# Antibody substitutions against a RelE/StbE family toxin

The target is a type II toxin-antitoxin system mRNA interferase toxin of the RelE/StbE family, from Candidatus Collierbacteria.

Target sequence: MKITLSSKAERQYKSLGKAVQIITTKRIRDLGNGERIQEKKLSGYKDIFRTRVGDYRLVYKKTSTEVFIVLIGHRREIYRLLKDLF

Starting antibody Fv, numbered sequentially along each chain: VH: EVQLQQSGAELVKAGASVKLSCPASGLTDNDYEMHWVKQRPEQGLEWIGRIYMPLLVTKFDPKFQGKATITADTSSNTAYLQLSSLTSEDTAVYYCARADDKPMDYWGQGTTLTVSS VL: DIQMTQSSSSFSVSLGDRVTITCKATEDIKKNVAWYQQKPGSAPRLLISGATTLHTGVPSRFSGSGSGKDYTLSITSLQTEDVATYYCQQSNKFPYTFGGGTKLEIK

Computed backbone of the complex, before any changes:
């Protein structure tokens, strides 16, 4: 699957500590490879999901052909980030 | 260069609906927000809402809930503003404006809507 | 909702003046403020974003400052093309809100 990051997600990724970046990169690769991951659908939205990366959350749009990474945020911030966008 | 060429002026009877369009050109991708802003004659600017183009998700000022609907066609990079149950209070110039991250850096020329009785 | 107040609705100014326009928010907006210029019959034009960042193509005689609730747009050495209405706008919380505008008029 093709993987793309939003401008917001690119900035958020760059602000992560290196250890978190490594884990996040692996999770994104797993999504792109079609690997089964533990994810929850974002209620009320088509094809939008969230998953955990340690204390962080990854929010993405996933279709049969692509993964679009929307947001990356700490679990304490993710509610605010979601309310700002959705 | 980004250009927003809004649809032409509208004269519409009270009680009707209208759909204004904002086709965008000069964009490299759809990772942006399109905003709609109202300006009544000789008055200030009023934010209506916006749509985030990649996901088609919207935010509105609660004052426009039930009045305004924002939609988009990503294949044509066009955003739309639909206004329902028109009254004289809806007579205004309506602007679309693009934002990459918060500031509205490109604006359309505005569409004048006149609501007649 | 966050209200944005521009204390002066108009200024009478002379060419070459230094002009200061203020904008006050009802709560801390963390420098999430933009300034727009609008001339009659035209769309607004972005001048300043993030309280202080000059937008590409805007003359350096424009500057922005402020923090918390209080923000300022300054114009040094006013030119004839600077005669317009100026709006502040917050983007800290939805709904986004504009100030009421400050119109510059030549004496």
């Amino acid at each position: 699957m093709k993987i793309t990051l939003s401008s917001k997600a690119e900035r958020q990724y760059k602000s992560l500590g290196k250890a978190v970046q490594i884990i996040t990169t692996k999770r994104i690769r797993d999504l792109g490879n079609g690997e089964r991951i533990q994810e929850k659908k974002l209620s009320g939205y088509k094809d939008i999901f969230r998953t955990r990366v340690g204390d962080y959350r990854l929010v993405y749009k996933k279709t049969s052909t692509e993964v679009f990474i929307v947001l990356i945020g700490h679990r304490r911030e993710i509610y605010r980030l979601l309310k700002d966008l959705f | 260069e980004v250009q927003l060429q809004q649809s032409g002026a509208e004269l519409v009877k009270a009680g009707a609906s209208v759909k204004l369009s904002c086709p965008a050109s000069g964009l490299t991708d759809n990772d942006y927000e399109m905003h709609w802003v109202k300006q009544r004659p000789e008055q200030g600017l009023e934010w209506i809402g916006r749509i985030y183009m990649p996901l088609l998700v919207t935010k509105f000022d609660p004052k426009f809930q039930g009045k305004a609907t924002i939609t988009a066609d990503t294949s044509s990079n066009t955003a739309y503003l639909q206004l329902s149950s028109l009254t004289s209070e809806d007579t205004a110039v309506y602007y679309c404006a693009r934002a990459d991250d918060k500031p509205m850096d490109y604006w359309g020329q505005g569409t004048t809507l006149t609501v007649s009785s | 909702d966050i209200q944005m107040t521009q204390s002066s609705s108009s200024f009478s100014v002379s060419l070459g003046d230094r002009v200061t326009i203020t904008c006050k928010a009802t709560e801390d907006i963390k420098k999430n403020v933009a300034w727009y210029q609008q001339k009659p019959g035209s769309a607004p034009r972005l001048l300043i974003s993030g309280a202080t960042t000059l937008h590409t193509g805007v003359p350096s005689r424009f500057s922005g400052s402020g923090s918390g609730k209080d923000y300022t747009l300054s114009i040094t050495s006013l030119q004839t093309e600077d005669v317009a209405t100026y709006y502040c706008q917050q983007s800290n919380k939805f709904p986004y809100t504009f100030g009421g505008g400050t119109k510059l008029e030549i004496k």

All structures and binding changes here are computed predictions, not measurements.

## Candidate 1

Heavy-chain Tyr52, in CDR-H2, rests against target Leu85, and heavy-chain Val57 against target Tyr45 and Phe86. What is the predicted net effect on binding of changing tyrosine 52 to isoleucine and valine 57 to arginine?

Result: A large net loss, with no reliable pose. Removing a ring and placing charge beside aromatic residues could each be costly. The starting design remains the incumbent.

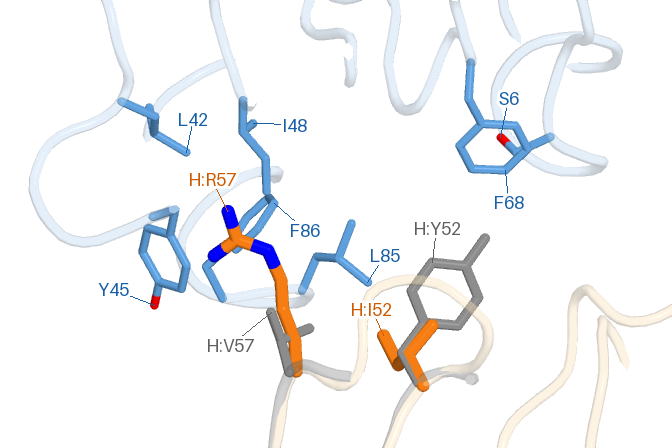
Heavy-chain Ile52 and Arg57 overlaid on the earlier pose near target Tyr45, Leu85 and Phe86, with old side chains gray, new ones orange and target residues blue. The close-ups each come from a single predicted structure, whose polar contacts are dashed; some don't hold up in repeat predictions, and the text doesn't count them.

## Candidate 2

Heavy-chain Leu55 nestles among target Ile48, Lys61, Phe68, Val70 and Phe86. Heavy-chain Lys59 hydrogen-bonds to the target's Lys83 backbone and touches Asp84 and Phe86. Would changing leucine 55 to glycine and lysine 59 to leucine give better or worse predicted binding?

Result: Far worse, so the incumbent stays. No dependable pose emerges, perhaps because glycine leaves a hydrophobic patch uncovered and leucine cannot replace lysine's hydrogen bond.

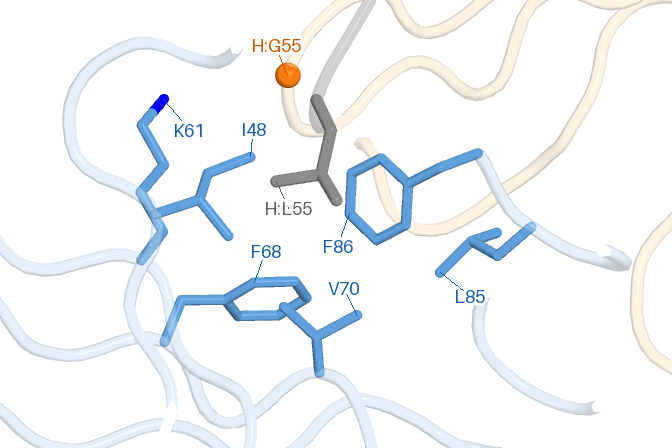
Heavy-chain Gly55 overlaid on the earlier pose near target Ile48, Phe68, Val70 and Phe86.

## Candidate 3

Heavy-chain Asp100, in CDR-H3, grazes target Ser7, while light-chain Phe94, in CDR-L3, leans on target Asp84. Would changing aspartate 100 to arginine and phenylalanine 94 to isoleucine be expected to yield a better binder?

Result: No, a much worse one, and both are dropped. The pose is too uncertain to assign blame, though target Lys8 and Arg11 might repel an arginine.

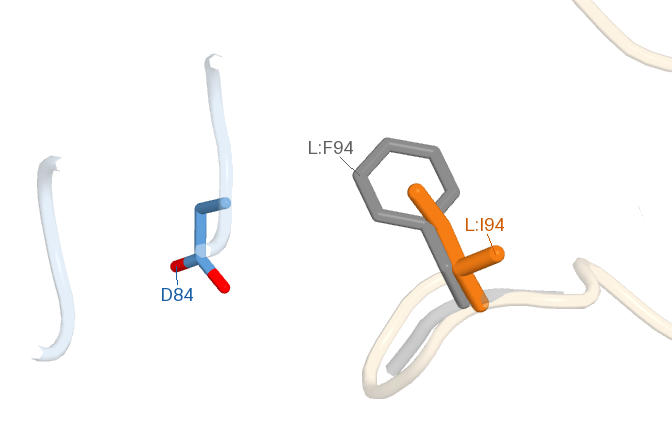
Light-chain Ile94 overlaid on the earlier pose beside target Asp84.

## Candidate 4

Heavy-chain Asp29, in CDR-H1, makes no lasting target contact. With aspartate 29 to arginine, is modelled binding tightened or loosened?

Result: Tightened, by the look of it. Arg29 forms a salt bridge with target Glu10 and a hydrogen bond to the Leu5 backbone. Its length and positive charge apparently reach partners that aspartate cannot use. This becomes the incumbent.

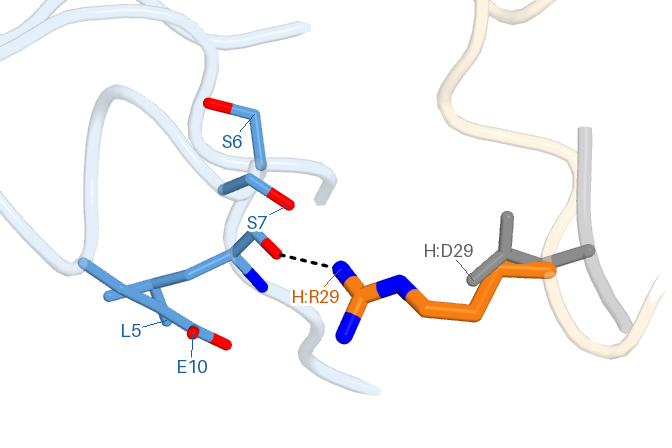
Heavy-chain aspartate 29 to arginine, with target Leu5, Ser6, Ser7 and Glu10.

## Candidate 5

Heavy-chain Tyr52 contacts target Leu85, and light-chain Phe94 contacts target Asp84. What net effect on binding is predicted for tyrosine 52 to glutamate with phenylalanine 94 to tyrosine?

Result: A large net loss, without a trustworthy pose, and neither is kept. A charge against hydrophobic Leu85 is a plausible cause, but the light-chain substitution may contribute.

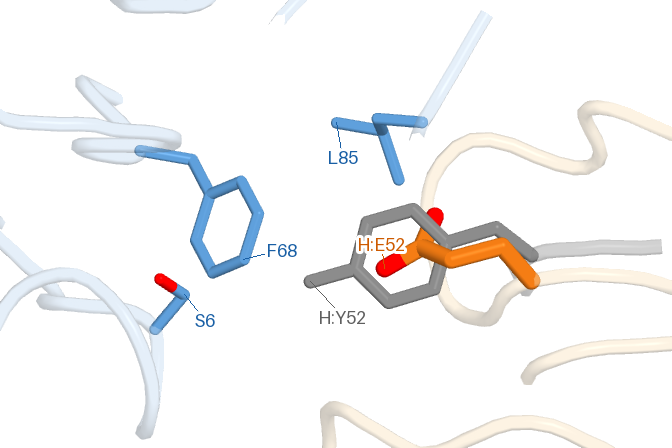
Heavy-chain tyrosine 52 to glutamate, with target Ser6, Phe68 and Leu85.

## Candidate 6

Light-chain Phe94 lies against target Asp84. Would phenylalanine 94 to leucine, alone, be predicted to bind better or worse than the incumbent?

Result: Neither; about the same, so the incumbent stands. Leucine keeps the Asp84 contact, suggesting that a ring is not essential. Heavy-chain Val57 and Asp101 add packing against target Leu85 and Arg11, respectively, without evident benefit.

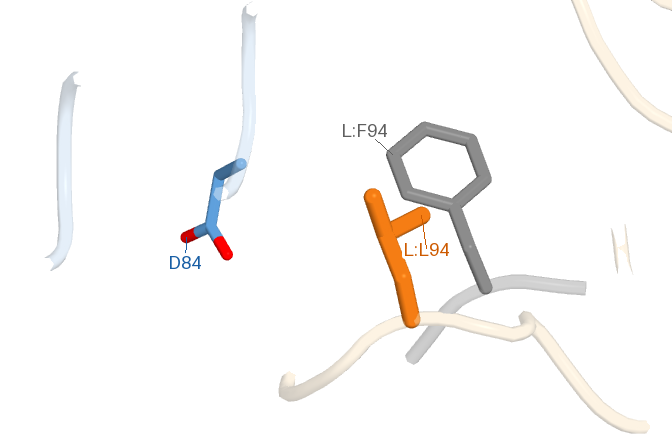
Light-chain phenylalanine 94 to leucine, with target Asp84.

## Candidate 7

Heavy-chain Asp31 touches target Ser6 and hydrogen-bonds to Ser7's side chain and backbone. Should aspartate 31 to tyrosine give a better predicted binder?

Result: No, a worse one, and it is set aside. Tyrosine moves to target Thr4 and Phe68. Heavy-chain Arg29 and Asp100 pick up hydrogen bonds to Ser7, but Arg29 loses target Leu5 and heavy-chain Pro54 loses Phe68. A compact carboxylate probably suits the start of this target helix better than a bulky ring.

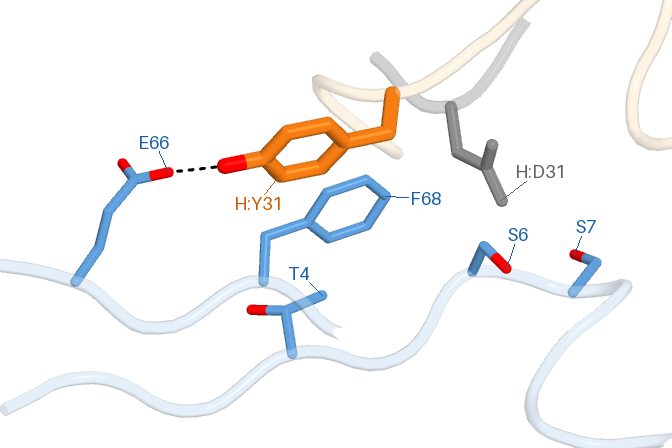
Heavy-chain aspartate 31 to tyrosine, with target Thr4, Ser6, Ser7 and Phe68.

## Candidate 8

Light-chain Phe94 offers target Asp84 only nonpolar contact. With phenylalanine 94 to histidine, is computed binding tightened or loosened?

Result: It appears tightened. Histidine retains the packing and hydrogen-bonds to Asp84, while heavy-chain Val57 gains contact with target Leu85. A small polar ring may suit the carboxylate better than phenylalanine or leucine does. His94 joins Arg29 in the incumbent.

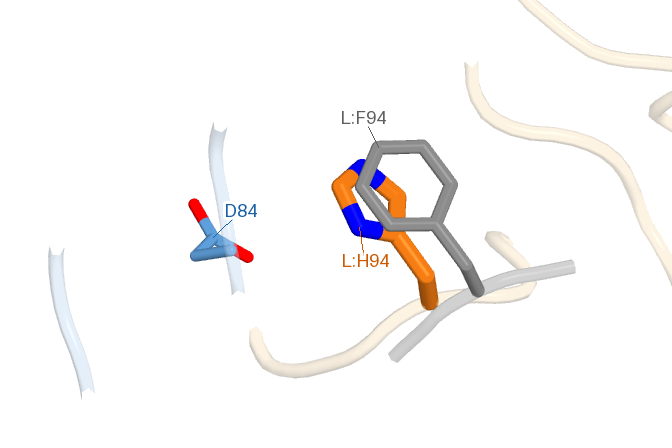
Light-chain phenylalanine 94 to histidine, with target Asp84.

## Candidate 9

Heavy-chain Glu33 forms a salt bridge with target Lys8, while light-chain Leu54, in CDR-L2, has no persistent target contact. What is the predicted net effect of glutamate 33 to phenylalanine with leucine 54 to arginine?

Result: A net gain in binding, and both enter the incumbent. Phe33 trades the salt bridge for packing against target Leu85, and heavy-chain Arg29 adds a hydrogen bond to target Ser7. Light-chain Arg54 still makes no stable contact. Burying Leu85 is a reasonable explanation, but neither substitution is tested alone.

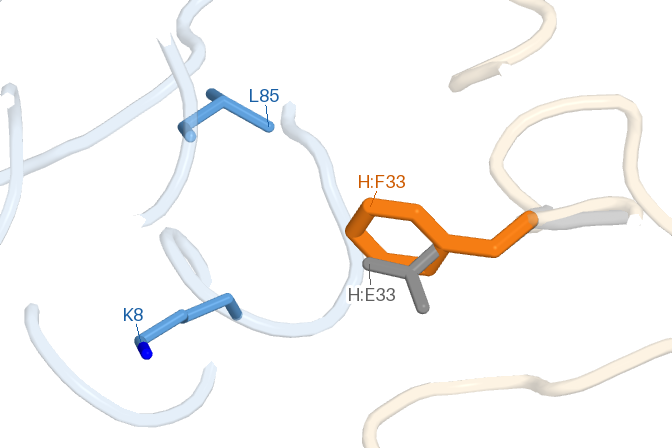
Heavy-chain glutamate 33 to phenylalanine, with target Lys8 and Leu85.

## Candidate 10

Heavy-chain Leu55 covers the target patch around Ile48, and heavy-chain Asp100 brushes target Ser7. Would leucine 55 to threonine with aspartate 100 to glutamate bind better or worse in the model?

Result: Far worse, leaving the incumbent in place. Thr55 retains only Ile48, and Glu100 finds no regular partner. The heavy-chain Pro54 backbone gains a hydrogen bond to target Lys61, but heavy-chain Lys59 loses its bond to target Lys83, and light-chain His94 its packing against Asp84. Threonine may be too polar here, though Glu100 could share the blame.

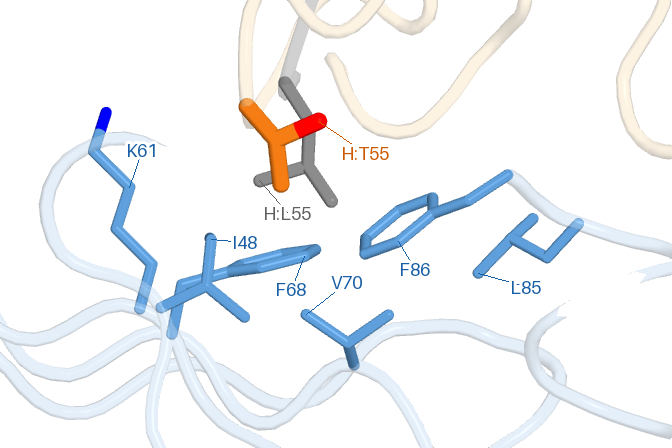
Heavy-chain leucine 55 to threonine, with target Ile48, Lys61, Phe68, Val70 and Phe86.

## Candidate 11

Heavy-chain Leu55 occupies that same patch, with heavy-chain Val57 against target Tyr45 and Phe86. Would leucine 55 to tryptophan plus valine 57 to tyrosine be expected to improve the binder?

Result: No, it is much worse and is discarded. Trp55 keeps leucine's partners, but Tyr57 loses Tyr45. Heavy-chain Tyr52 shifts from target Leu85 to Val70, heavy-chain Pro54 leaves Phe68, and the bond to Lys83 disappears. Heavy-chain Asp101 newly touches target Lys8. Together, the larger rings probably crowd CDR-H2.

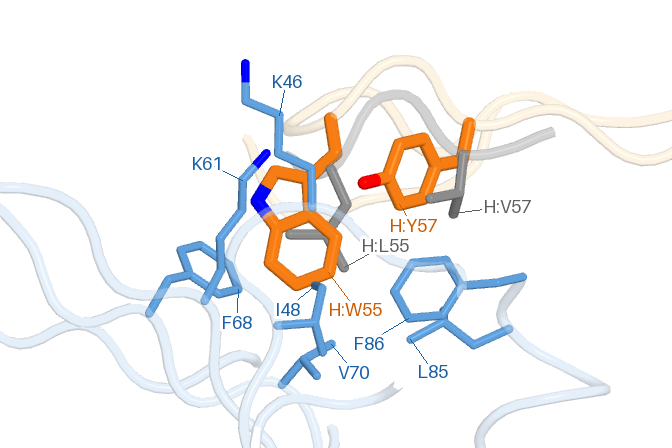
Heavy-chain leucine 55 to tryptophan and valine 57 to tyrosine, with target Ile48, Phe68, Val70 and Phe86.

## Candidate 12

Heavy-chain Tyr52 sits against target Leu85. With tyrosine 52 to serine, is predicted binding tightened or loosened?

Result: Greatly loosened, so tyrosine stays. Serine loses contact and the pose shifts. Heavy-chain Asn30 meets target Leu5 and Ser6, while heavy-chain Arg29 abandons Leu5, Ser7 and Glu10 and approaches the like charge of Arg11. The tyrosine ring likely steadies the whole interface, consistent with the isoleucine and glutamate candidates.

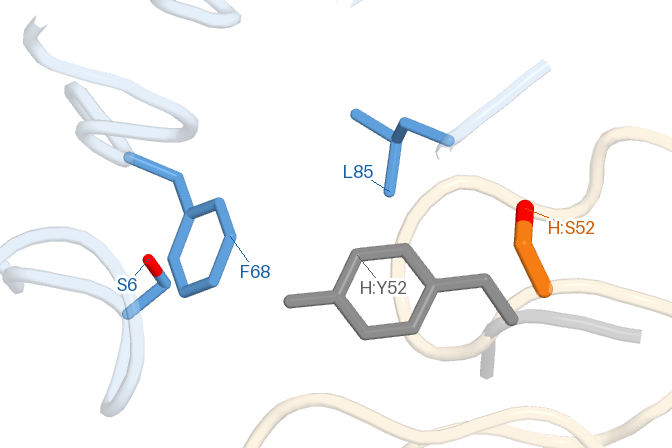
Heavy-chain tyrosine 52 to serine, with target Ser6, Phe68 and Leu85.

## Candidate 13

Heavy-chain Pro54 touches target Phe68, and heavy-chain Lys59 engages the target's Lys83 backbone and Phe86. What net change in binding is computed for proline 54 to tyrosine with lysine 59 to arginine?

Result: A large net loss, and the incumbent holds. Both keep those contacts, and Tyr54 adds a hydrogen bond to target Glu66, Arg59 one to the Phe86 backbone. Heavy-chain Arg29, however, loses its Glu10 salt bridge. The contacts do not clearly explain so large a drop; proline may help shape the loop.

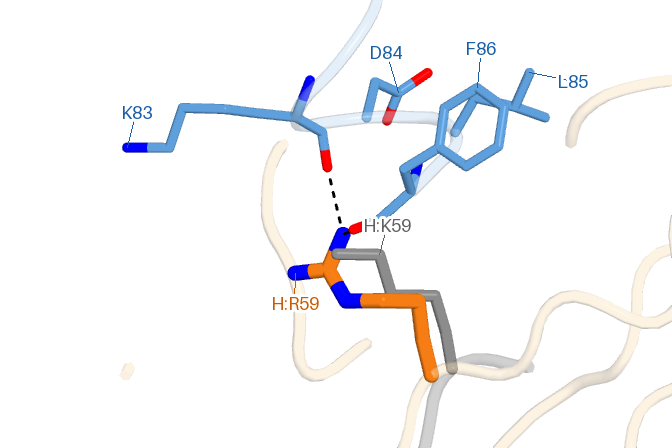
Heavy-chain lysine 59 to arginine, with target Lys83, Asp84, Leu85 and Phe86.

## Candidate 14

Heavy-chain Leu55 contacts target Ile48, Lys61, Phe68, Val70 and Phe86. Would leucine 55 to valine be predicted to bind better or worse?

Result: Neither; about the same, and leucine is retained. Valine gives up Phe68 and Val70, while the heavy-chain Pro54 backbone gains a hydrogen bond to Lys61. That bond and the remaining nonpolar packing may suffice.

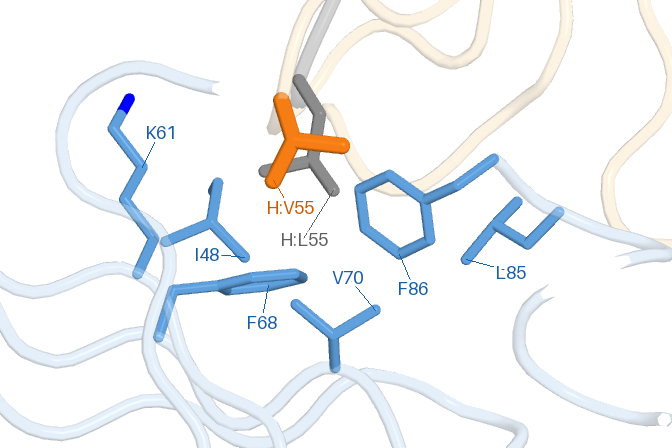
Heavy-chain leucine 55 to valine, with target Ile48, Lys61, Phe68, Val70 and Phe86.

## Candidate 15

Heavy-chain Arg29 engages target Leu5, Ser7 and Glu10, and heavy-chain Arg50 hydrogen-bonds to the target backbone at Asp84 and Leu85. Would arginine 29 to glutamine with arginine 50 to phenylalanine give a better predicted binder?

Result: No, a far worse one, and both arginines stay. Gln29 falls out of contact, and Phe50 merely skims Asp84 and Leu85. Losing either polar anchor could account for the decline.

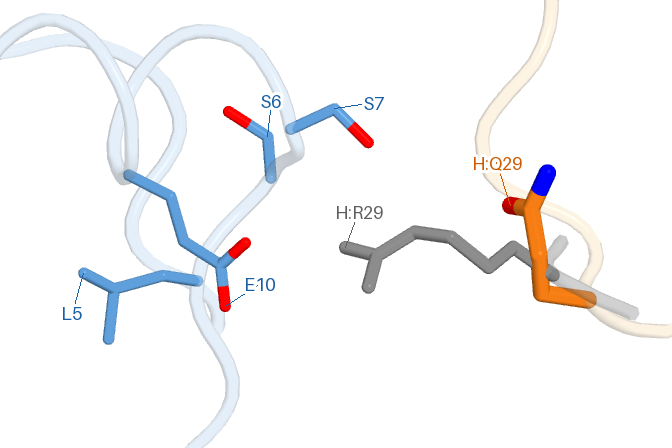
Heavy-chain arginine 29 to glutamine, with target Leu5, Ser6, Ser7 and Glu10.

## The overall best design

Candidate 9 carries heavy-chain Arg29 and Phe33 with light-chain Arg54 and His94. It has a confidently modelled interface and is predicted to bind far better than the starting design.

Final sequence: VH: EVQLQQSGAELVKAGASVKLSCPASGLTRNDYFMHWVKQRPEQGLEWIGRIYMPLLVTKFDPKFQGKATITADTSSNTAYLQLSSLTSEDTAVYYCARADDKPMDYWGQGTTLTVSS VL: DIQMTQSSSSFSVSLGDRVTITCKATEDIKKNVAWYQQKPGSAPRLLISGATTRHTGVPSRFSGSGSGKDYTLSITSLQTEDVATYYCQQSNKHPYTFGGGTKLEIK

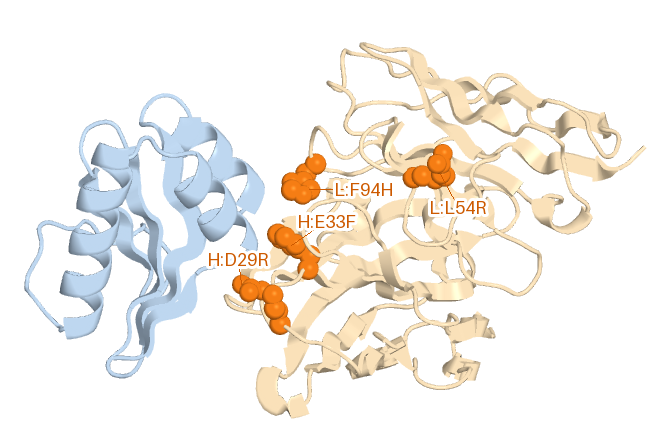
The final complex, with the target pale blue, the binder pale orange and side chains that differ from the start as orange spheres.

## What this target wants from a binder

Near the target's N-terminus, the predictions favor charged partners: heavy-chain Arg29 for Glu10 and the Leu5 backbone, and compact Asp31 for Ser7. Heavy-chain Asp101 pairs with target Arg11, though it is never varied.

Across the target's strands and C-terminus, they favor close hydrophobic packing from the heavy chain. Tyr52 and Phe33 cover Leu85, Pro54 meets Phe68, leucine or valine at 55 covers the Ile48 patch, and Val57 meets Tyr45 and Phe86. Hydrogen-bond donors at heavy-chain 50 and 59 hold the target's C-terminal backbone. Histidine is preferred at light-chain 94 beside target Asp84, although its hydrogen bond is not seen in the final model.

The clearest predicted penalties come from shrinking heavy-chain 52 to serine or placing tyrosine at heavy-chain 31. Paired substitutions also caution against crowding CDR-H2, stripping its hydrophobic side chains or removing the anchoring arginines.